Engineer: The target is UPF0434 protein COR54_18745, a bacterial protein from a family whose name marks it as uncharacterized. The sequence used here may be only one domain of it.

Target: MTIDAELLKILACPESKKPLAYFREEGFLFCPDSRLKYPVKDGVPVLIVEEAERLDEASASTLEKRARESGLL

Starting design, a 72-residue minibinder: SNGEKVDLKEFLGSDKFVEMVREAAKKNGRDPDKAREYADSIRDFLIKNFGDRVKAISEDAIDVMVDNALKQ

Folding the sequences together gives this model.
Amino acid sequence: MTIDAELLKILACPESKKPLAYFREEGFLFCPDSRLKYPVKDGVPVLIVEEAERLDEASASTLEKRARESGLL
Amino acid sequence: SNGEKVDLKEFLGSDKFVEMVREAAKKNGRDPDKAREYADSIRDFLIKNFGDRVKAISEDAIDVMVDNALKQ
Repeated sequence: MTIDAELLKILACPESKKPLAYFREEGFLFCPDSRLKYPVKDGVPVLIVEEAERLDEASASTLEKRARESGLL
Repeated sequence: SNGEKVDLKEFLGSDKFVEMVREAAKKNGRDPDKAREYADSIRDFLIKNFGDRVKAISEDAIDVMVDNALKQ
């Protein structure tokens, strides 16, 4: 299952308050500003900072580039 | 970061949620006297999309979603 487009329009990172990129096939939401990845389970975003994976700068930069090239930001 | 978790259905039915919506309405040039009307609509949308699959969510995430919903 995937996140509905109307829901995706209003989602934001609970830590940074900034936009999220939805990597649909990989099943996560990514915030470049906080470097956090949030899991998407059964089409439901788990927007809880304590359950998110925090990426190092290099990994986050790579993922941001992929998101921009894919039109996800 | 405020990592406080809340029960989604309980929070969306609370007066605190209505006040959150009223403040977002003021911020985005909407009529704050219609806050309960906006809150009912946003609650119904979020419940439809999350349903019983989400047991806890950050209040900060709800706040930003409300703001984004009223910005449009």

What does the binding site look like?

Analyst: It combines a greasy surface with a charged rim. The target's first helix offers Glu6, Leu7 and Ile10, and the loop after it runs from Leu11 through Pro14 to Lys17. A second loop, from Asp42 to Ile48, adds Val44, Pro45 and Leu47, with Glu51 just beyond. No binder described here has been made or tested; structures and binding effects alike are computed predictions.

Engineer: And how does the starting design cover that site?

Analyst: Its third helix places Phe45, Asn49 and Phe50 against the target's first helix and Val44-Pro45. Arg53 and Val54 follow in a loop near target Asp42 and Val44. The fourth helix lays Ala61, Val64, Met65 and Asn68 along the target's 10-17 stretch, while Lys5, on the first strand, reaches Ile48 and Glu51.

Engineer: Start with phenylalanine 45 to tryptophan. What is at stake?

Analyst: Phe45 lies against the target's Glu6, Leu7 and Ile10. The mutation is predicted to be deleterious, so the starting design remains the current lead. The modelled placement of Trp45 is too uncertain to read contacts from. The larger ring system may simply not fit the space phenylalanine fills.

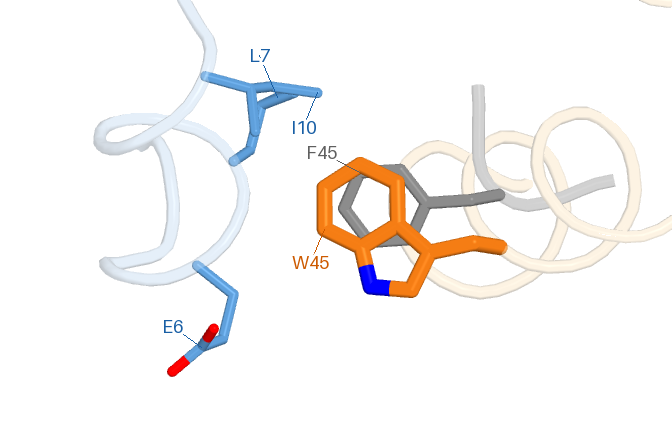
Phenylalanine 45 to tryptophan near target Glu6, Leu7 and Ile10, with the old side chain gray, the new one orange and the target's residues blue. Only one of the repeated predictions is pictured each time, with dashes for its possible hydrogen bonds; the text follows the consensus of the predictions, so the two can differ.

Engineer: Next, a double variant: lysine 5 to methionine with asparagine 68 to aspartate.

Analyst: Lys5 packs against target Ile48 and forms a salt bridge with Glu51. Asn68, on the fourth helix, hydrogen-bonds to the backbone of target Ile10 and packs on that residue. Together the mutations are predicted to bind far worse, and neither is kept. The model gives no trustworthy interface. Losing the positive charge beside Glu51 is a plausible contributor, but the pair cannot be untangled.

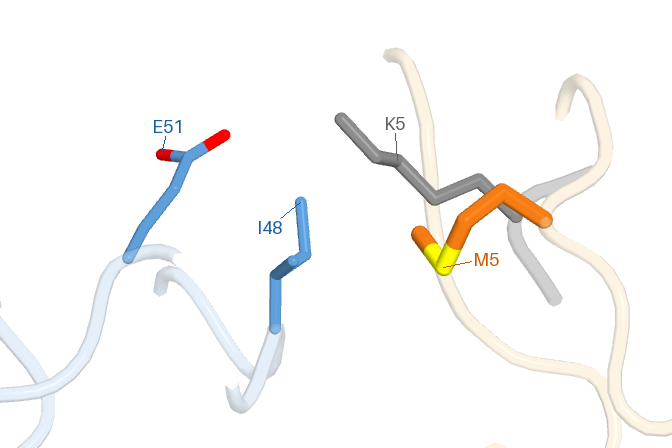
Lysine 5 to methionine near target Ile48 and Glu51, with the variant laid onto the earlier design's pose.

Engineer: What about alanine 56 to glutamine, on the second strand?

Analyst: Ala56 sits at the edge of the interface, only just within reach of target Ile48. This variant is predicted to bind better and becomes the current lead. Gln56 makes no more of Ile48 than alanine did, and the model even loses the Lys5-Glu51 salt bridge and Val54's packing on Val44. The contacts therefore don't explain the gain.

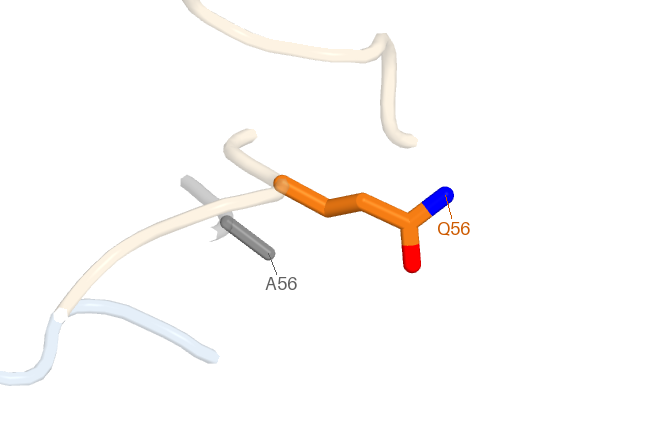
Alanine 56 to glutamine, with no target residue close enough to be drawn.

Engineer: With Gln56 in place, does phenylalanine 45 to tryptophan behave differently?

Analyst: Phe45 still covers target Glu6, Leu7 and Ile10. The prediction is again unfavorable, this time by a wide margin, and phenylalanine stays. Once more Trp45 has no reliable modelled position, which is consistent with a site that tolerates extra bulk poorly.

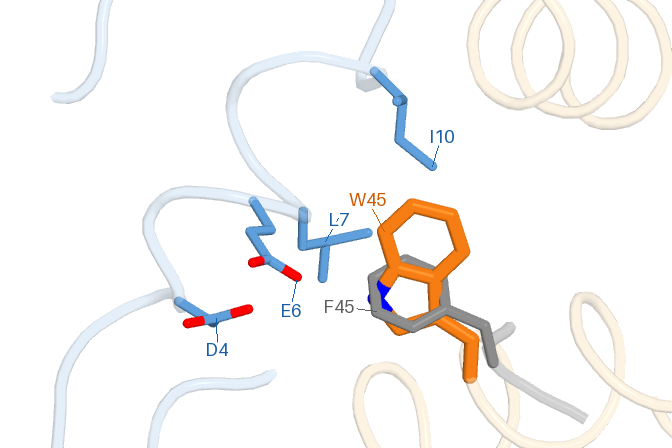
Phenylalanine 45 to tryptophan near target Asp4, Glu6, Leu7 and Ile10.

Engineer: Then lysine 5 to aspartate, which reverses the charge.

Analyst: In the current lead, Lys5 forms its salt bridge with target Glu50, the neighbor of Glu51. The mutation is predicted to be deleterious and is dropped. Asp5 ends up near Glu50, so two negative charges now face each other, a likely source of the penalty. Val54 regains its packing on target Val44, but that doesn't rescue the variant.

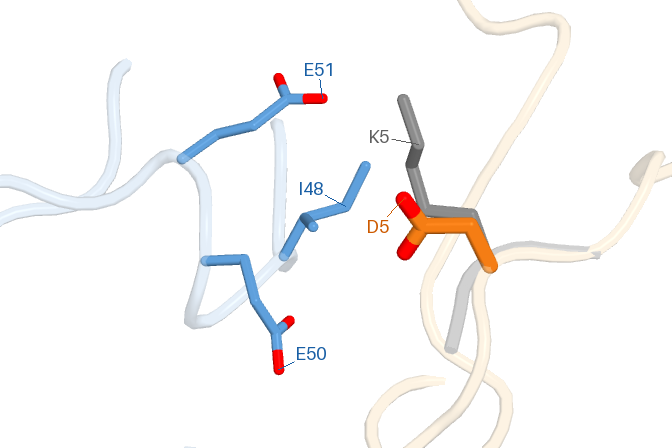
Lysine 5 to aspartate near target Ile48, Glu50 and Glu51, with the old binder laid onto the new pose.

Engineer: Asparagine 68 to arginine gives a longer, charged side chain. How does it do?

Analyst: Asn68 bonds to the backbone of target Ile10 and packs there. Arginine is predicted to bind worse, so asparagine remains. Yet Arg68 is modelled with hydrogen bonds to the backbone of Lys9, Ile10 and Leu11, and it still packs on Ile10. The contact list alone would suggest a gain, so it doesn't account for the result.

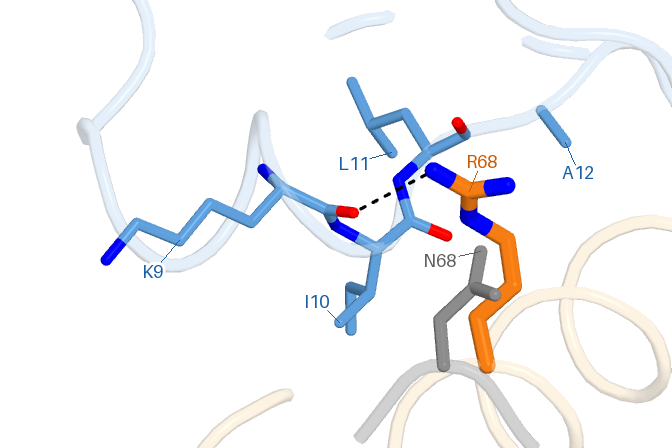
Asparagine 68 to arginine near target Lys9, Ile10, Leu11 and Ala12.

Engineer: Now two together: arginine 53 to asparagine and asparagine 68 to glutamate.

Analyst: Arg53 packs on target Val44 from its loop, and Asn68 keeps its bond and packing at Ile10. The pair is predicted to be deleterious, and the current lead is unchanged. Asn53 only grazes Val44 and Val46, while Glu68 packs on Ile10 without the hydrogen bond. Both sites lose something, perhaps enough to explain the drop, but the shares are unknown.

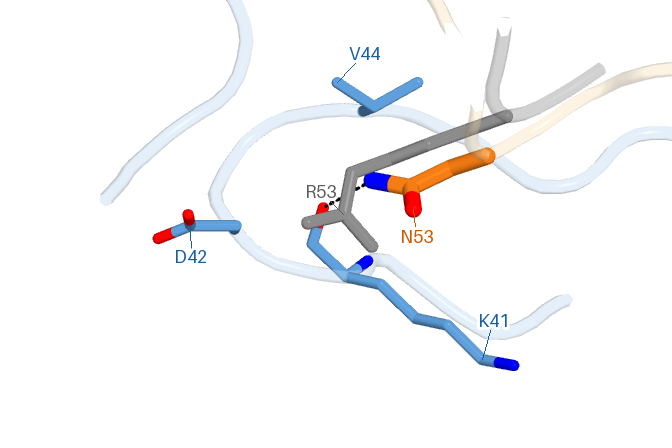
Arginine 53 to asparagine near target Lys41, Asp42 and Val44.

Engineer: Phenylalanine 50 to leucine keeps the position greasy. Is that enough?

Analyst: Phe50 spans target Leu7, Val44 and Pro45. Leucine is predicted to bind worse and isn't adopted. Leu50 holds on to Pro45 alone, and Asp60 also loses its packing on target Lys17. The smaller, non-aromatic side chain probably covers too little of this surface.

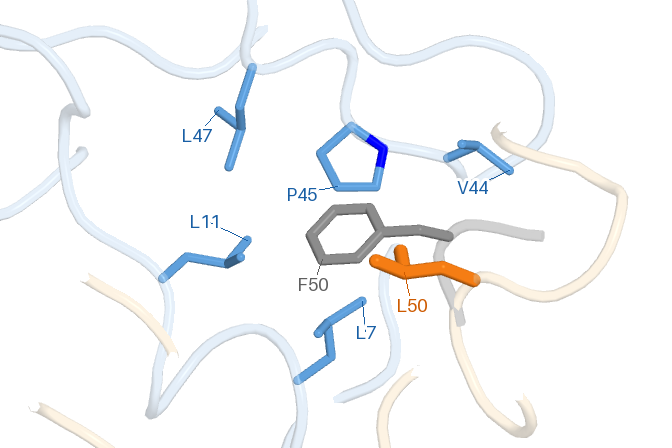
Phenylalanine 50 to leucine near target Leu7, Leu11, Val44, Pro45 and Leu47.

Engineer: One turn back on the same helix, asparagine 49 to glutamine.

Analyst: Asn49 packs on target Leu7. The mutation is predicted to be beneficial, so Gln49 joins Gln56 in the current lead. It keeps Leu7 and adds both packing and a hydrogen bond at target Asp4. The extra length of glutamine likely makes that reach possible, and the gain comes even though Asp60 loses its packing on Lys17.

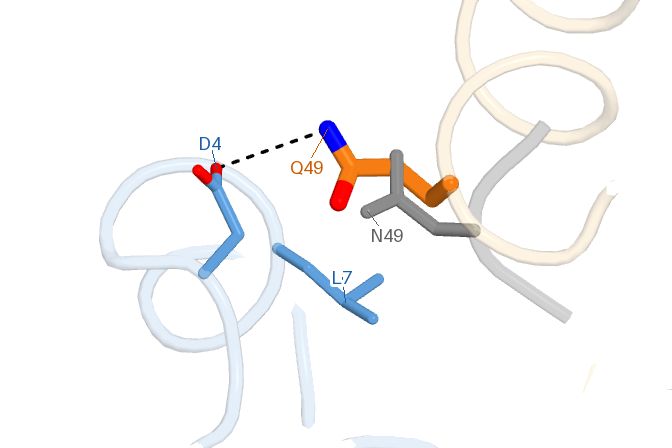
Asparagine 49 to glutamine near target Asp4 and Leu7.

Engineer: Back at position 45, try the smaller phenylalanine 45 to leucine.

Analyst: The aromatic ring there rests on target Glu6, Leu7 and Ile10. Leucine is predicted to be strongly deleterious, and Phe45 stays. No dependable pose emerges for Leu45. Together with the tryptophan results, this suggests that both ring and size matter here.

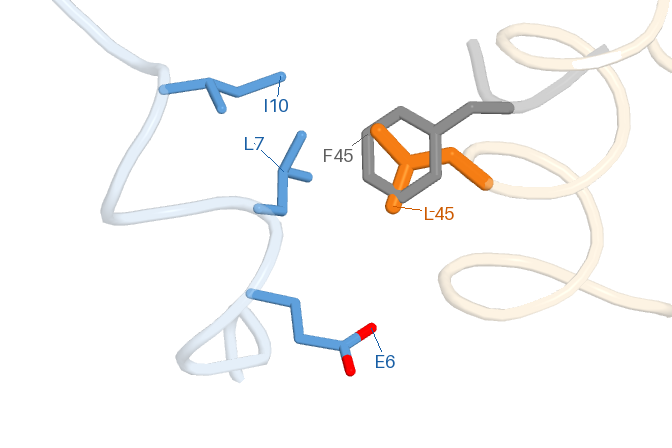
Phenylalanine 45 to leucine near target Glu6, Leu7 and Ile10.

Engineer: Another double variant: serine 58 to arginine and aspartate 60 to tryptophan.

Analyst: Ser58, on the second strand, sits at the margin of target Leu47 and Ile48; Asp60, at the fourth helix, packs on Pro14. The combination is predicted to bind far worse, and neither mutation is carried forward. The modelled interface can't be trusted. Two much bulkier side chains may crowd this region, though nothing shows which one does the damage.

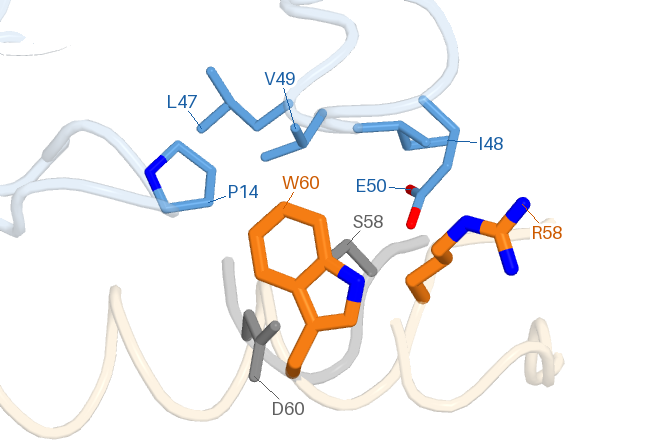
Serine 58 to arginine and aspartate 60 to tryptophan near target Pro14, Leu47, Ile48, Val49 and Glu50.

Engineer: What does isoleucine 57 to glutamine do, swapping a greasy residue for a polar one?

Analyst: Ile57, on the second strand, has no steady contact with the target. The variant is predicted to bind far better and becomes the current lead. Gln57 hydrogen-bonds to the backbone of target Pro45 and Leu47 and packs on Leu47. A polar side chain can satisfy backbone groups that isoleucine cannot, which probably underlies much of the gain. Nearby, Arg53 now packs on Asp42, Val54 on Val46, and Ser58 bonds to the backbone of Leu47.

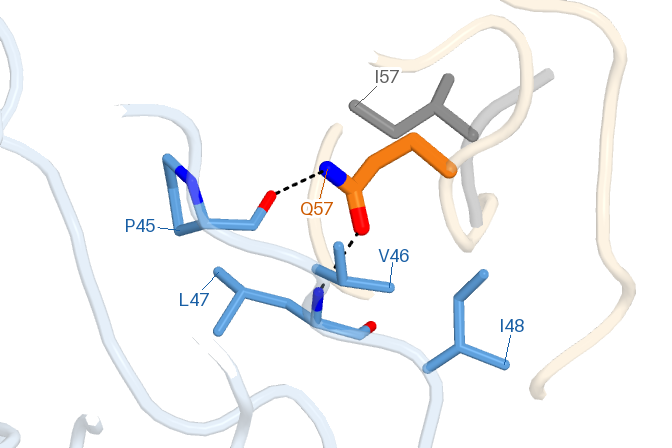
Isoleucine 57 to glutamine near target Pro45, Val46, Leu47 and Ile48.

Engineer: On the fourth helix, consider methionine 65 to glutamate.

Analyst: Met65 packs on target Ile10 and Leu11, two greasy residues. Glutamate is predicted to be severely deleterious, and methionine is retained. The model can't settle on an interface. A negative charge is a poor match for that hydrophobic patch, which is the likely reason.

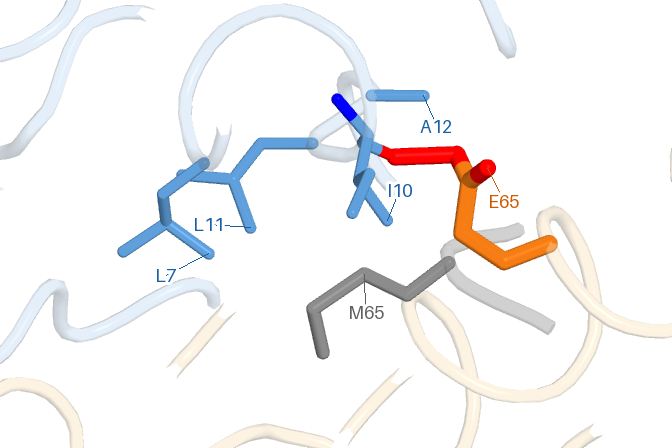
Methionine 65 to glutamate near target Leu7, Ile10, Leu11 and Ala12.

Engineer: Does phenylalanine 50 to leucine fare any differently in this newer background?

Analyst: Phe50 has the same partners as before: target Leu7, Val44 and Pro45. The variant is predicted to bind far worse, so phenylalanine holds its place. Leu50 keeps Val44 and Pro45 but gives up Leu7. Arg53's packing on Asp42 and Ser58's bond to Leu47 disappear too. Reduced coverage by the smaller side chain again fits.

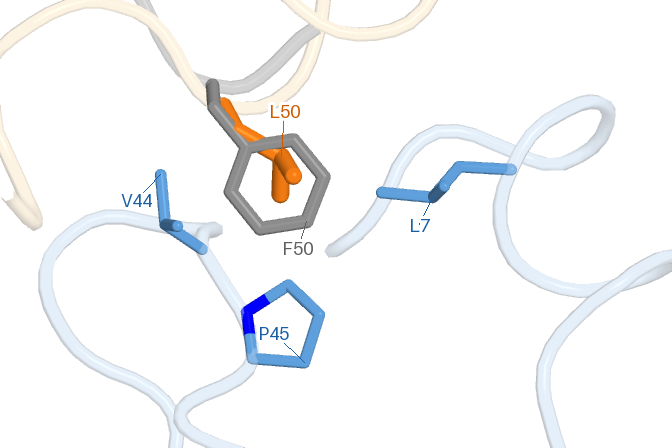
Phenylalanine 50 to leucine near target Leu7, Val44 and Pro45.

Engineer: Next, glutamine 56 to aspartate together with valine 64 to leucine.

Analyst: Gln56 still has only marginal contact with target Ile48, whereas Val64 packs on Ala12 and Lys17. The pair is predicted to be beneficial, and both mutations enter the current lead. Asp56 is as peripheral as glutamine was, and Leu64 meets the same two target residues as valine. Leucine's extra bulk could help there, but the credit can't be divided. Ser58's bond to Leu47 is lost along the way.

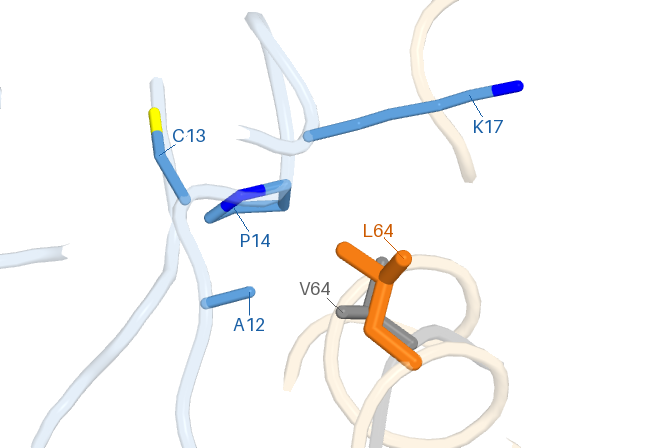
Valine 64 to leucine near target Ala12, Cys13, Pro14 and Lys17.

Engineer: And arginine 53 to glutamate with leucine 64 to alanine?

Analyst: Arg53 bonds to the backbone of target Asp42 and packs on Asp42 and Val44; Leu64 covers Ala12 and Lys17. Together the changes are predicted to bind worse, and both are left out. Glu53 has no lasting contact, and Ala64 only skims Ile10, Ala12 and Lys17. Lost size at 64 and a negative charge near Asp42 could each contribute.

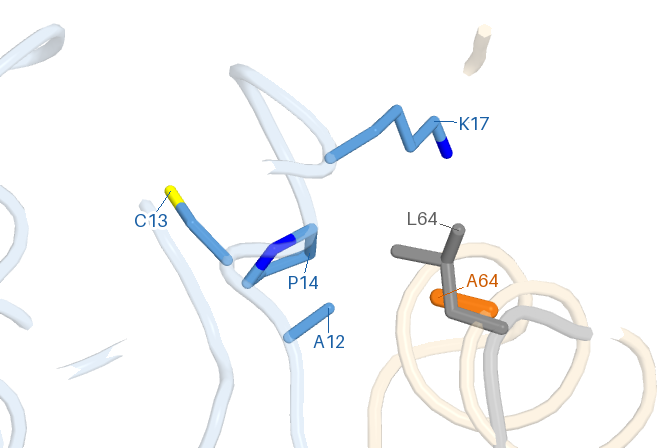
Leucine 64 to alanine near target Ala12, Cys13, Pro14 and Lys17.

Engineer: Take arginine 53 to glutamine alone, then.

Analyst: The same Arg53 contacts at Asp42 and Val44 are in play. This mutation is predicted to be neutral, so the current lead keeps arginine. Gln53 retains Val44 but loses the Asp42 contacts, while Phe45 gains packing on Ile10. That gain may offset the loss.

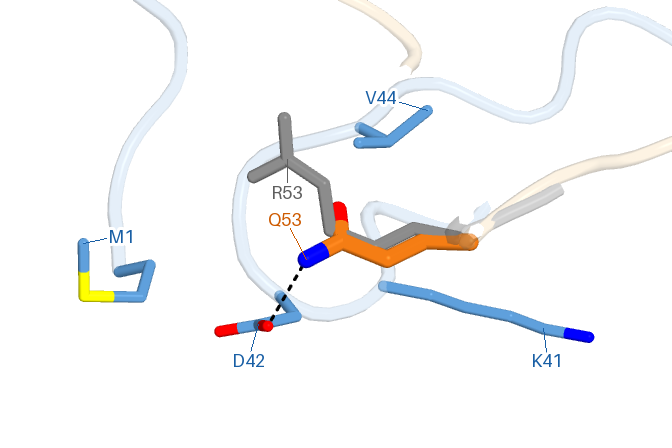
Arginine 53 to glutamine near target Met1, Lys41, Asp42 and Val44.

Engineer: What if position 65 takes a positive charge, methionine 65 to arginine?

Analyst: Met65 is still packed against target Ile10 and Leu11. Arginine is predicted to bind far worse, and methionine stays. No credible interface is modelled. Since glutamate fares badly here too, charge of either sign seems unsuited to this greasy contact.

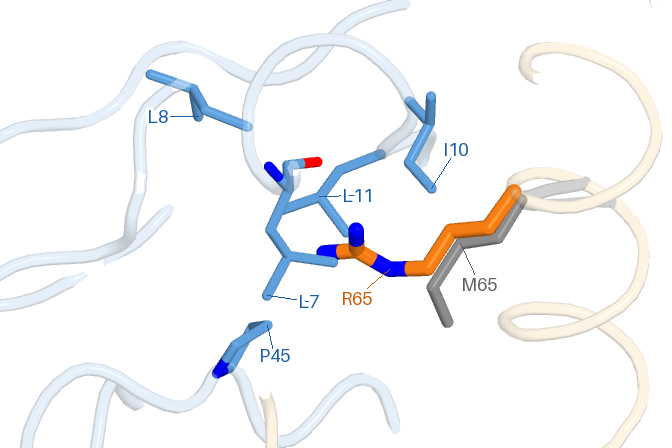
Methionine 65 to arginine near target Leu7, Leu8, Ile10, Leu11 and Pro45, with the variant laid onto the earlier design's pose.

Engineer: Which design is the overall best?

Analyst: It is the lead formed by the aspartate 56 and leucine 64 pair, which also carries Gln49 and Gln57. It is predicted to bind far better than the starting design, with a confidently modelled interface.

Final design: SNGEKVDLKEFLGSDKFVEMVREAAKKNGRDPDKAREYADSIRDFLIKQFGDRVKDQSEDAIDLMVDNALKQ

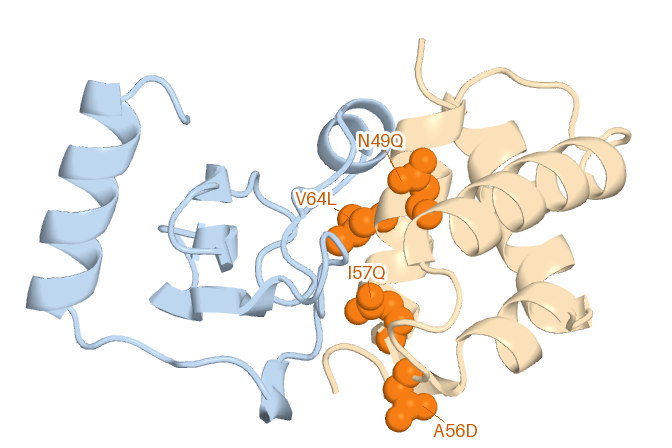
The whole final complex, with the target pale blue, the binder pale orange and the side chains that differ from the start shown as orange spheres.

Engineer: So what does this target want from a binder?

Analyst: The predictions favor a greasy core with well-placed polar contacts around it. Phenylalanine suits position 45, where both tryptophan and leucine do worse, and position 50, where leucine falls short twice. Position 65 favors an uncharged, greasy side chain such as methionine against target Ile10 and Leu11.

Around that core, glutamine is favored at 49, where it reaches Asp4, and at 57, where it meets the backbone of Pro45 and Leu47. Lysine fits position 5 beside Glu50 and Glu51; aspartate there is unfavorable, and methionine fails only as part of a pair. Asparagine remains the best choice seen at 68: arginine alone is worse, while aspartate and glutamate were tried only in losing pairs.

Other lessons are softer. Leucine at 64 looks suitable, but its gain came alongside aspartate 56 and its loss alongside a change at 53. Arginine and glutamine are predicted to be about equal at 53. Position 56 influences the predictions without clear contacts to explain why. Above all, the predictions advise against charge in the greasy patch and against trimming or enlarging Phe45.